Our target is the acyl-CoA thioesterase YbgC from Acetobacteraceae, an enzyme that cleaves the thioester bond of acyl-CoA molecules; the chain shown may be only one domain of it.

Target sequence: MAKHSIRIRVYYEDTDAGGVMYHARYLAFAERARTEALRSCQASVLDLAQDYNMCFVVANANISYKRPLKLDDEVTVTTILQEIQGATTVLLQLFTVGALLYASMEVKLACLSTQTMRPVRMPEKWKVALLAISP

The binder is a nanobody, a single antibody domain that usually grips through three loops, CDR1, CDR2 and CDR3.

Starting binder sequence: QVQLQESGGGLVQAGGSLRLSCAGSGRLSDLDLVAWFRQAPGKEREFVSSIEIASGGKVYRDSVKGRFTIARDNAANAVYLQMNSLKPEDTAVYYCAALDEALSAAYWGQGTQVTVSS

Backbone model:
Amino acid sequence: MAKHSIRIRVYYEDTDAGGVMYHARYLAFAERARTEALRSCQASVLDLAQDYNMCFVVANANISYKRPLKLDDEVTVTTILQEIQGATTVLLQLFTVGALLYASMEVKLACLSTQTMRPVRMPEKWKVALLAISP
Amino acid sequence: QVQLQESGGGLVQAGGSLRLSCAGSGRLSDLDLVAWFRQAPGKEREFVSSIEIASGGKVYRDSVKGRFTIARDNAANAVYLQMNSLKPEDTAVYYCAALDEALSAAYWGQGTQVTVSS
Repeated sequence: MAKHSIRIRVYYEDTDAGGVMYHARYLAFAERARTEALRSCQASVLDLAQDYNMCFVVANANISYKRPLKLDDEVTVTTILQEIQGATTVLLQLFTVGALLYASMEVKLACLSTQTMRPVRMPEKWKVALLAISP
Repeated sequence: QVQLQESGGGLVQAGGSLRLSCAGSGRLSDLDLVAWFRQAPGKEREFVSSIEIASGGKVYRDSVKGRFTIARDNAANAVYLQMNSLKPEDTAVYYCAALDEALSAAYWGQGTQVTVSS
């Protein structure tokens, strides 16, 4: 099963006064996970910008919160390819502690030219990076 | 539906060569991208090389550049990976994978073992 994971510890900065992870922090952790998935295949977001004048933007995100993450939890954020069509991709991102699912997110990304801000076809290396995390 | 099958793995001494082949049950001309990945014991699977089918564009992992060559063999309906100047650190299971963007589908082979002895 092809996928990519990172582990992130929940800190004070990520939580409310009761030690429960703030809902917006899931988006930030997910972005870090996607960025590291691409980097692991030598397809960094910086290289995309510098070498191709392109970037990924989030077109849509759908998050389901199942269990609260809490201060000092070490969450595994797993990224899996669901769809890819030229300029767009849909990724499934799972938040787990051990075997237990805490949240899931579907995110749609679009590859844009930074010069025109219009969709453009992903270069080969980024398609390879996405293939590397296909189920 | 495409099923991918790797072949050509085996045992070779350092400095030697092997040629891996990835054959499809369907037409590889219908795919957008074919890629090789490898996984050594206890390590993460890593990208090795890819070819874009329509353009012939090729990408190589830095550590294999100049030693490995990816190419398409239309007559055999296959993509091969020629591996020269093999090193013990190239030892891994090698996987073929492919994308069909029109169907939003990805395919993986079962893998072939490559072992490079010193």

Residues are numbered sequentially along each chain, not by an antibody scheme. Structures and outcomes alike come from computation on the modelled interface; no experiment has tested them.

What does the site look like? On the target, a helix offers E124, K127, V128, L131 and A132, a mixture of charge and grease. Beside it lie R121, the strand residue I84 and the loop residue G86. In the starting model, binder L33 (CDR1) rests on the helix, and D32 pairs with R121. From CDR2, E52 forms a salt bridge with K127, while S50 hydrogen-bonds to E124. From CDR3, L99 covers I84, K127 and L131, and E101 forms salt bridges with both R121 and K127. Each variant below changes two binder residues in the working design, the best found so far.

How do V59H and L99G together affect this binder compared with the working design? V59, in CDR2, packs against target E124 and K125. L99, in CDR3, packs against I84, K127 and L131.

Result: The variant probably underperforms the working design by a wide margin, so the working design stands. The model gives no reliable placement for either new residue, so there are no contacts to compare. One likely factor is that glycine has no side chain with which to cover the greasy patch L99 covered, though the pair was tested only together.

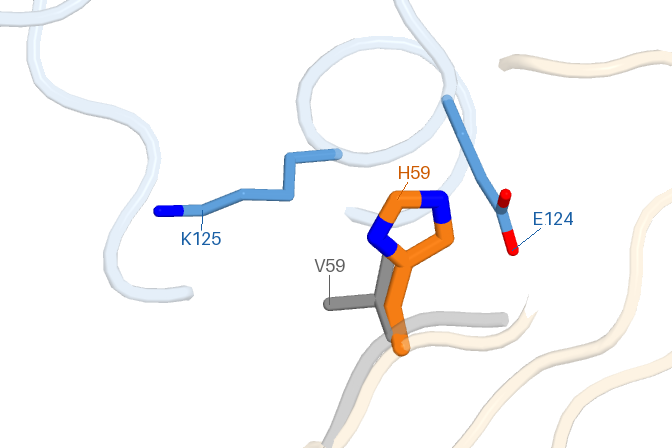
Close-up of V59H, laid onto the earlier design's pose, with the old side chain in gray, the new one in orange and target residues E124 and K125 in blue. The close-ups each come from a single predicted structure, whose polar contacts are dashed; the description keeps to bonds found in a majority of the models.

Do V59R and E101Y make this binder stickier to the target? V59 again starts against E124 and K125. E101, in CDR3, bridges to R121 and K127, and its side chain hydrogen-bonds to the backbone of G86.

Result: No, the prediction is far less sticky, and the variant is dropped. R59 still touches E124 and K125 and even gains a salt bridge with E124. Y101 lies against I84, Q85, G86, R121 and K127, but it carries no negative charge. The likely cost is the loss of E101's pairing with two basic residues, which broad contact does not seem to repay.

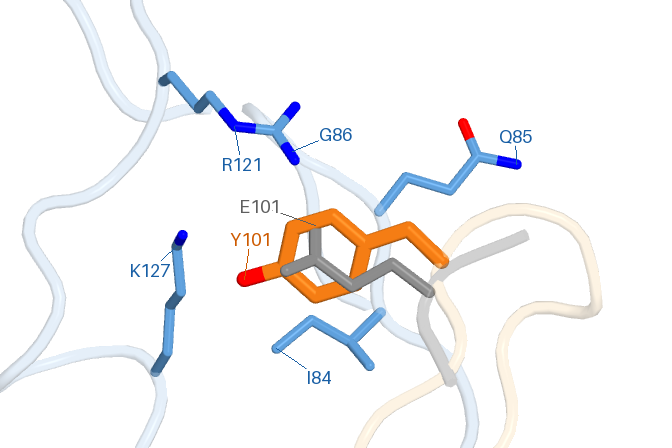
Close-up of E101Y with target residues I84, Q85, G86, R121 and K127.

Does the variant with G57S and A102R show enhanced affinity over the working design? G57, in CDR2, only grazes E124. A102, in CDR3, has no lasting contact with the target.

Result: Yes, enhanced affinity is predicted, and both substitutions are carried forward. S57 now hydrogen-bonds to E124, a sensible match between a small polar side chain and an acid. R102 still finds no steady partner on the target, and D32 loses its salt bridge with R121. The new hydrogen bond may help explain the gain, but the contacts cannot rule out a part for R102.

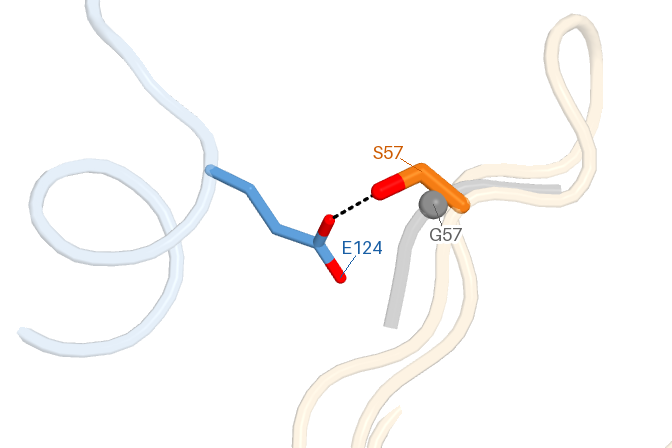
Close-up of G57S with target residue E124.

Statement: S50N with A106G would impair recognition of the target. True? S50, in CDR2, hydrogen-bonds to E124. A106, near the end of CDR3, makes only slight contact with L131 and S134.

Result: True, recognition is predicted to be impaired, and the working design is kept. N50 keeps the hydrogen bond to E124 and adds packing on E124 and V128, while G106 touches as little as A106 did. Elsewhere W108 gains contacts with A2 and S134, but L33 loses its packing on E124 and K127, and V59 its packing on E124. Perhaps the larger asparagine disturbs its neighbors; the model does not settle it.

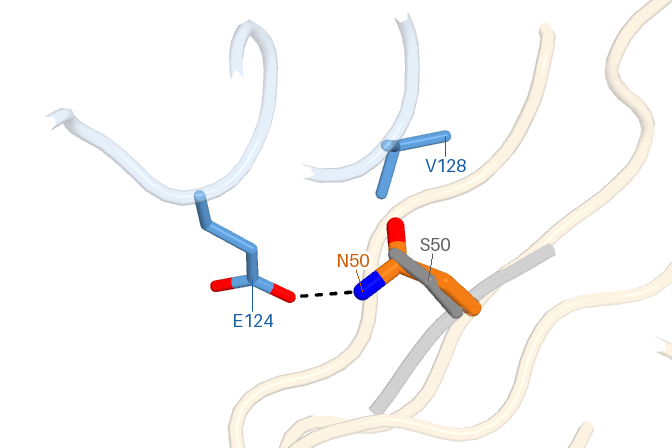
Close-up of S50N with target residues E124 and V128.

Is the variant with V34I and L99I a stronger binder than the working design? V34, in CDR1, has no steady contact with the target. L99 at this stage packs on I84 and K127.

Result: Yes, it is predicted to be stronger, and both substitutions are kept. I99 holds I84 and K127 and also packs on L131, so a greasy side chain still meets a greasy patch. I34 remains without target contact. E101 and S104 gain contacts with Q85 and W108 gains one with L131, although L33 no longer packs on K127. The fuller cover at 99 is a plausible contributor, not a proven one.

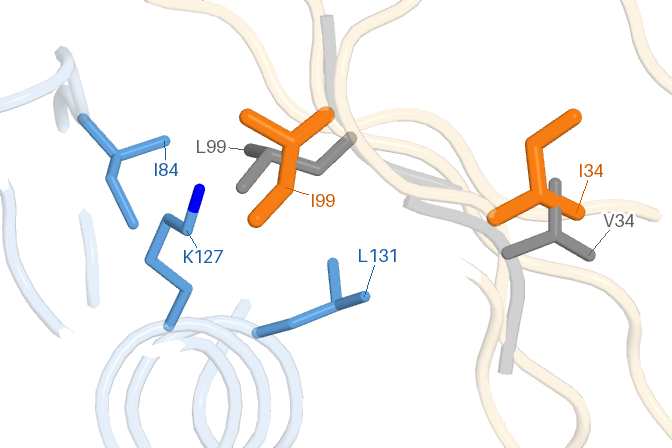
Close-up of L99I and V34I with target residues I84, K127 and L131.

How do D32Y and L33A affect this binder compared with the working design? D32 now sits only loosely near R121. L33 packs on E124 and V128.

Result: The variant probably underperforms the working design by a large margin and is set aside. Neither new residue can be placed reliably. Alanine offers much less greasy surface than leucine, and tyrosine removes a negative charge near R121; either could matter, and the pair does not separate them.

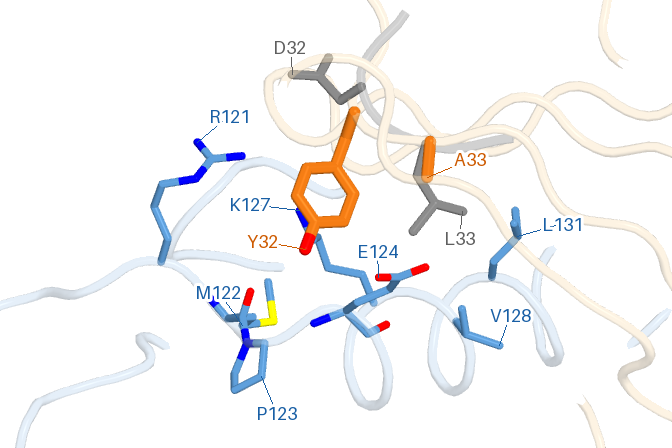
Close-up of L33A and D32Y, laid onto the earlier design's pose, with target residues R121, M122, P123, E124, K127, V128 and L131.

Do A35F and E101T make this binder stickier? A35, in CDR1, just brushes L131. E101 packs on Q85 and G86 and keeps its salt bridges with R121 and K127.

Result: No, it is predicted to be far less sticky, and the working design is unchanged. No trustworthy pose emerges from which to read new contacts. Threonine is polar but uncharged, so it cannot replace the salt bridges; that probably hurts, though the bulky phenylalanine at 35 may share the blame.

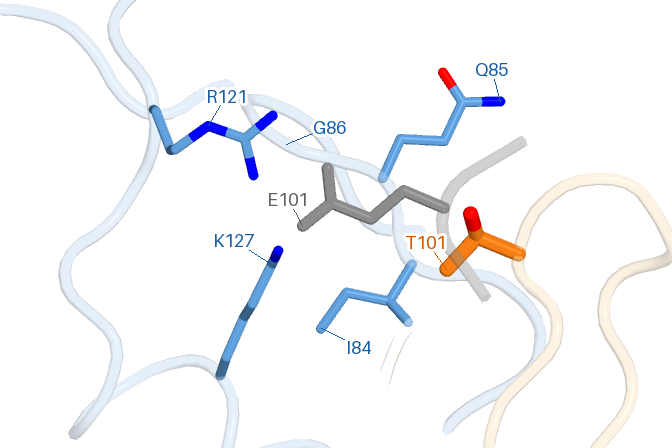
Close-up of E101T with target residues I84, Q85, G86, R121 and K127.

Does the variant with S104D and A105G show enhanced affinity over the working design? S104, in CDR3, packs on E83 and Q85, hydrogen-bonds to Q85, and shares a backbone-to-backbone hydrogen bond with I84. A105 scarcely meets I84.

Result: No, affinity is predicted to be greatly diminished, and the variant is not kept. D104 retains all of those contacts, and G105 touches as little as before. What is new is a negative charge close to the target's own acid, E83. That repulsion is the likeliest visible reason.

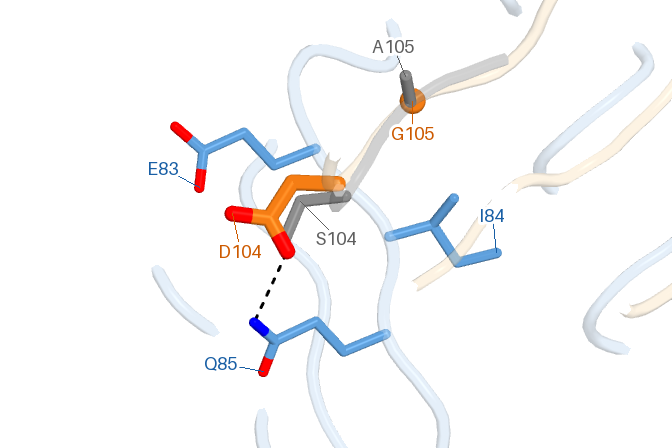
Close-up of S104D and A105G with target residues E83, I84 and Q85.

Statement: S50Y with E101L would impair recognition of the target. True? S50 hydrogen-bonds to E124, while E101 bridges to R121 and K127 and packs on Q85 and G86.

Result: True, the model expects recognition to be severely impaired, so nothing changes in the working design. The new residues have no dependable position. Leucine is greasy and uncharged, and so a poor substitute beside two basic residues, but the much larger side chain at 50 could also contribute.

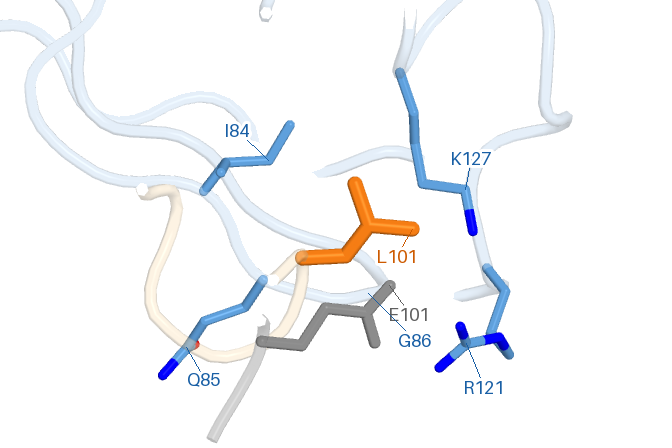
Close-up of E101L, laid onto the earlier design's pose, with target residues I84, Q85, G86, R121 and K127.

Is the variant with L33G and I51D a stronger binder than the working design? L33 packs on E124 and V128. I51, in CDR2, has only glancing contact with E124.

Result: No, it is predicted to be much weaker, and it is discarded. The model commits to no pose here. Glycine removes the greasy side chain at 33, and aspartate puts a negative charge near the acid E124. Both changes look unfavorable, and their shares cannot be divided.

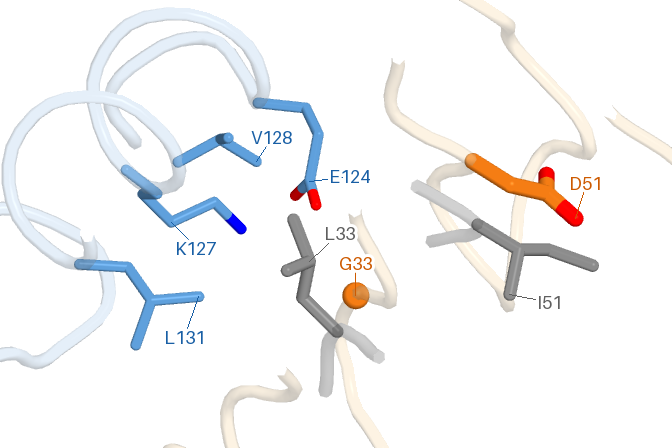
Close-up of L33G and I51D with target residues E124, K127, V128 and L131.

How do A98L and E101Y affect this binder compared with the working design? A98, in CDR3, lightly touches L131. E101 holds its two salt bridges and packs on Q85 and G86.

Result: The variant probably falls far below the working design, which remains in place. Its contacts cannot be read with confidence. The loss of the acid at 101 is again a likely cost, this time with a different partner substitution, although the larger leucine at 98 may add to it.

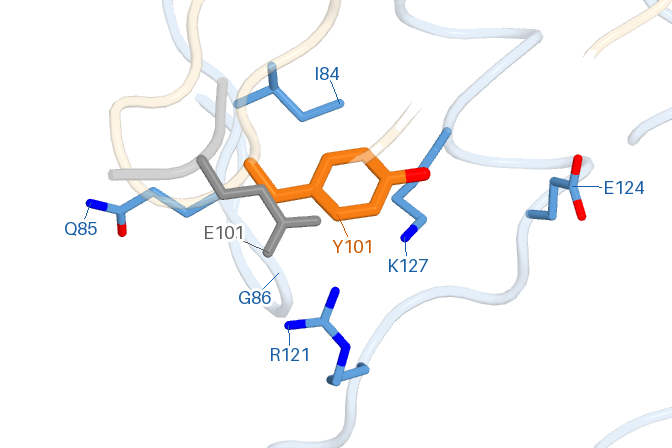
Close-up of E101Y, laid onto the earlier design's pose, with target residues I84, Q85, G86, R121, E124 and K127.

Do L33F and A97H make this binder stickier? L33 packs on E124 and V128, and A97, in CDR3, packs on L131.

Result: No, far less sticky is the prediction, and neither substitution is retained. The new side chains have no reliable placement. Phenylalanine is still greasy, so loss of grease at 33 cannot be the reason here; greater size at one or both positions may be.

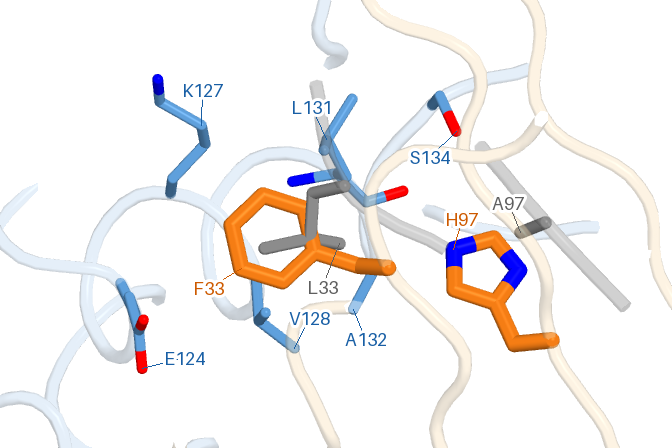
Close-up of L33F and A97H with target residues E124, K127, V128, L131, A132 and S134.

Does the variant with S50A and A98W show enhanced affinity over the working design? S50 hydrogen-bonds to E124, and A98 makes marginal contact with L131.

Result: No, a large drop in affinity is predicted, and the working design carries on. The modelled interface is too uncertain to show new contacts. Alanine cannot make the side-chain hydrogen bond that serine made, and tryptophan is far bulkier than alanine; either change may be responsible.

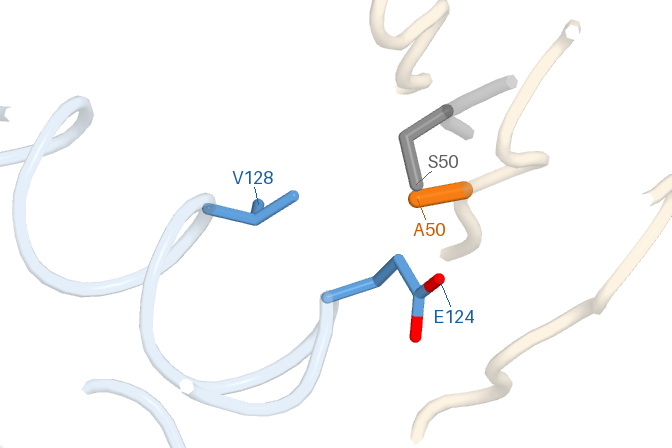
Close-up of S50A with target residues E124 and V128.

Statement: S104G with A105R would impair recognition of the target. True? S104 packs on E83 and Q85, hydrogen-bonds to Q85, and shares a backbone hydrogen bond with I84. A105 has little to do with I84.

Result: Not true; recognition is predicted to improve, and both substitutions join the working design. G104 keeps only the backbone hydrogen bond with I84, having no side chain for the rest. R105 meets I84 as slightly as A105 did. On contacts alone this looks like a loss, so they do not explain the gain.

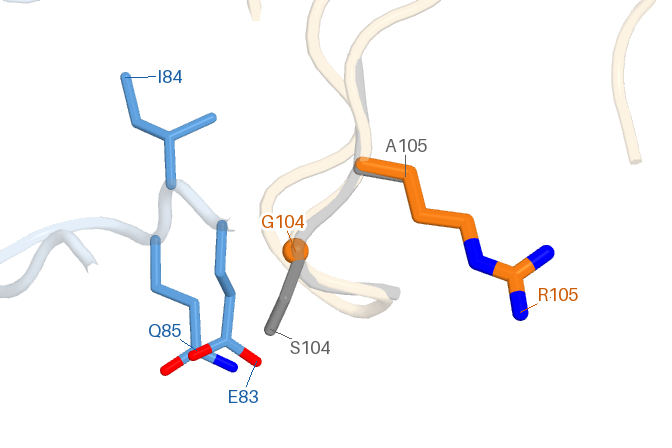
Close-up of S104G and A105R with target residues E83, I84 and Q85.

Is the variant with V59N and I99M a stronger binder than the working design? V59 packs on E124, and I99 packs on I84, K127 and L131.

Result: No, it is predicted to be much weaker, and it is not adopted. Yet N59 gains a hydrogen bond to E124, M99 touches the same three residues as I99, and F37 adds packing on V128. The listed contacts give no reason for so large a fall.

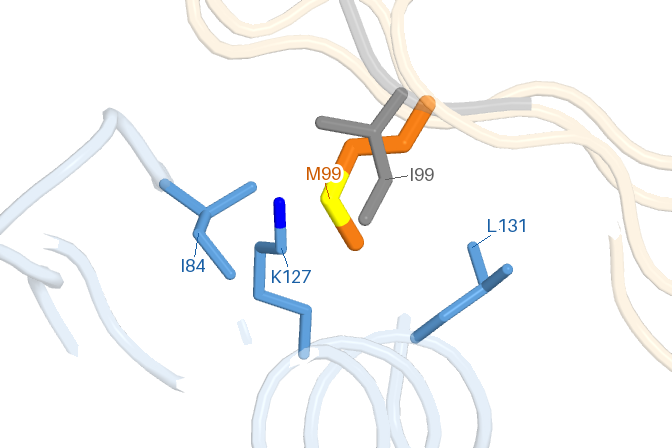
Close-up of I99M with target residues I84, K127 and L131.

How do E52D and G104S affect this binder compared with the working design? E52, in CDR2, forms a salt bridge with K127 and packs on E124, despite their like charges. G104 has its backbone hydrogen bond with I84.

Result: The variant probably underperforms the working design, which is retained. D52 keeps the salt bridge but loses the packing on E124, as might be expected of a shorter acid. S104 regains its contacts with E83 and Q85, yet these do not rescue the prediction.

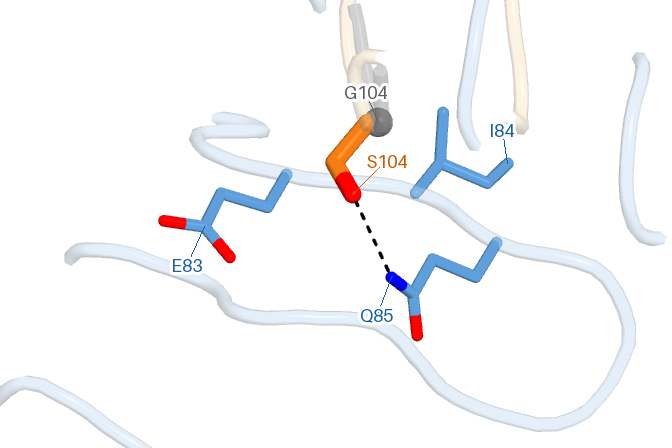
Close-up of G104S with target residues E83, I84 and Q85.

Do L33R and S57R make this binder stickier? L33 packs on E124 and V128, while S57 hydrogen-bonds to E124.

Result: No, it is predicted to be far less sticky, and the working design stays. No confident contacts can be assigned. Arginine could in principle pair with E124, but at 33 it replaces a greasy side chain with a charged one beside V128, a plausible cost.

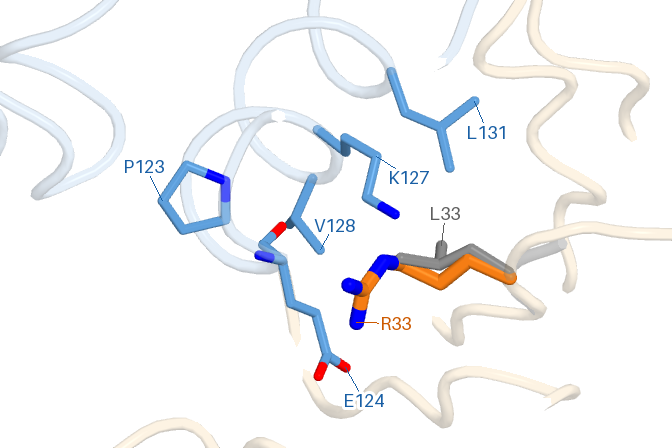
Close-up of L33R, laid onto the earlier design's pose, with target residues P123, E124, K127, V128 and L131.

The overall best is therefore the working design that includes S104G and A105R. It differs from the start by V34I, G57S, L99I, A102R, S104G and A105R, and is predicted to be far better than the starting binder.

Final binder sequence: QVQLQESGGGLVQAGGSLRLSCAGSGRLSDLDLIAWFRQAPGKEREFVSSIEIASGSKVYRDSVKGRFTIARDNAANAVYLQMNSLKPEDTAVYYCAAIDERLGRAYWGQGTQVTVSS

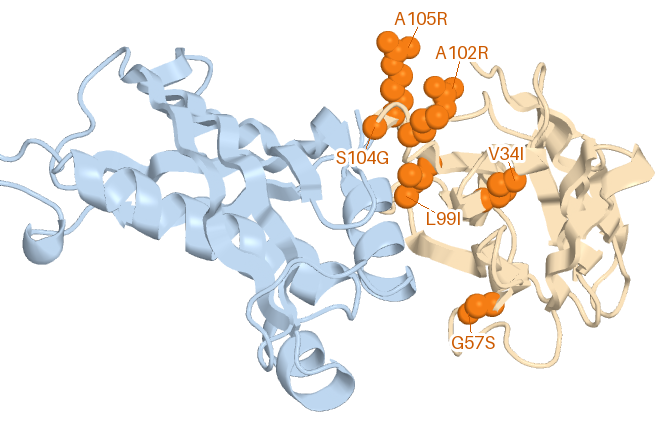
The whole final complex, with the target in pale blue, the binder in pale orange and the side chains that differ from the start as orange spheres.

So what does this target seem to want from a binder? The predictions favor an acid at 101, facing R121 and K127: tyrosine, threonine and leucine all fell far short there, though always alongside another substitution. They favor leucine at 33 against E124 and V128, since alanine, glycine, phenylalanine and arginine each appeared in a much weaker pair. At 99 they favor a greasy, branched side chain over I84, K127 and L131; isoleucine sits in the best design, while the glycine and methionine variants also changed V59. That valine is itself best left alone on present evidence, with the same doubt.

Around E124, small polar serines at 50 and 57 suit the model, and glutamate at 52 keeps both its salt bridge with K127 and its packing. At 104, glycine is favored and aspartate near E83 is best avoided. Large side chains at 35, 97 and 98 appeared only in failing pairs, so they are a risk, not a proven fault. The arginines at 102 and 105 came with improvements but show no strong target contact, so their value remains open. The broad lesson is to match charge with opposite charge and grease with grease, and not to judge a variant by its number of contacts alone.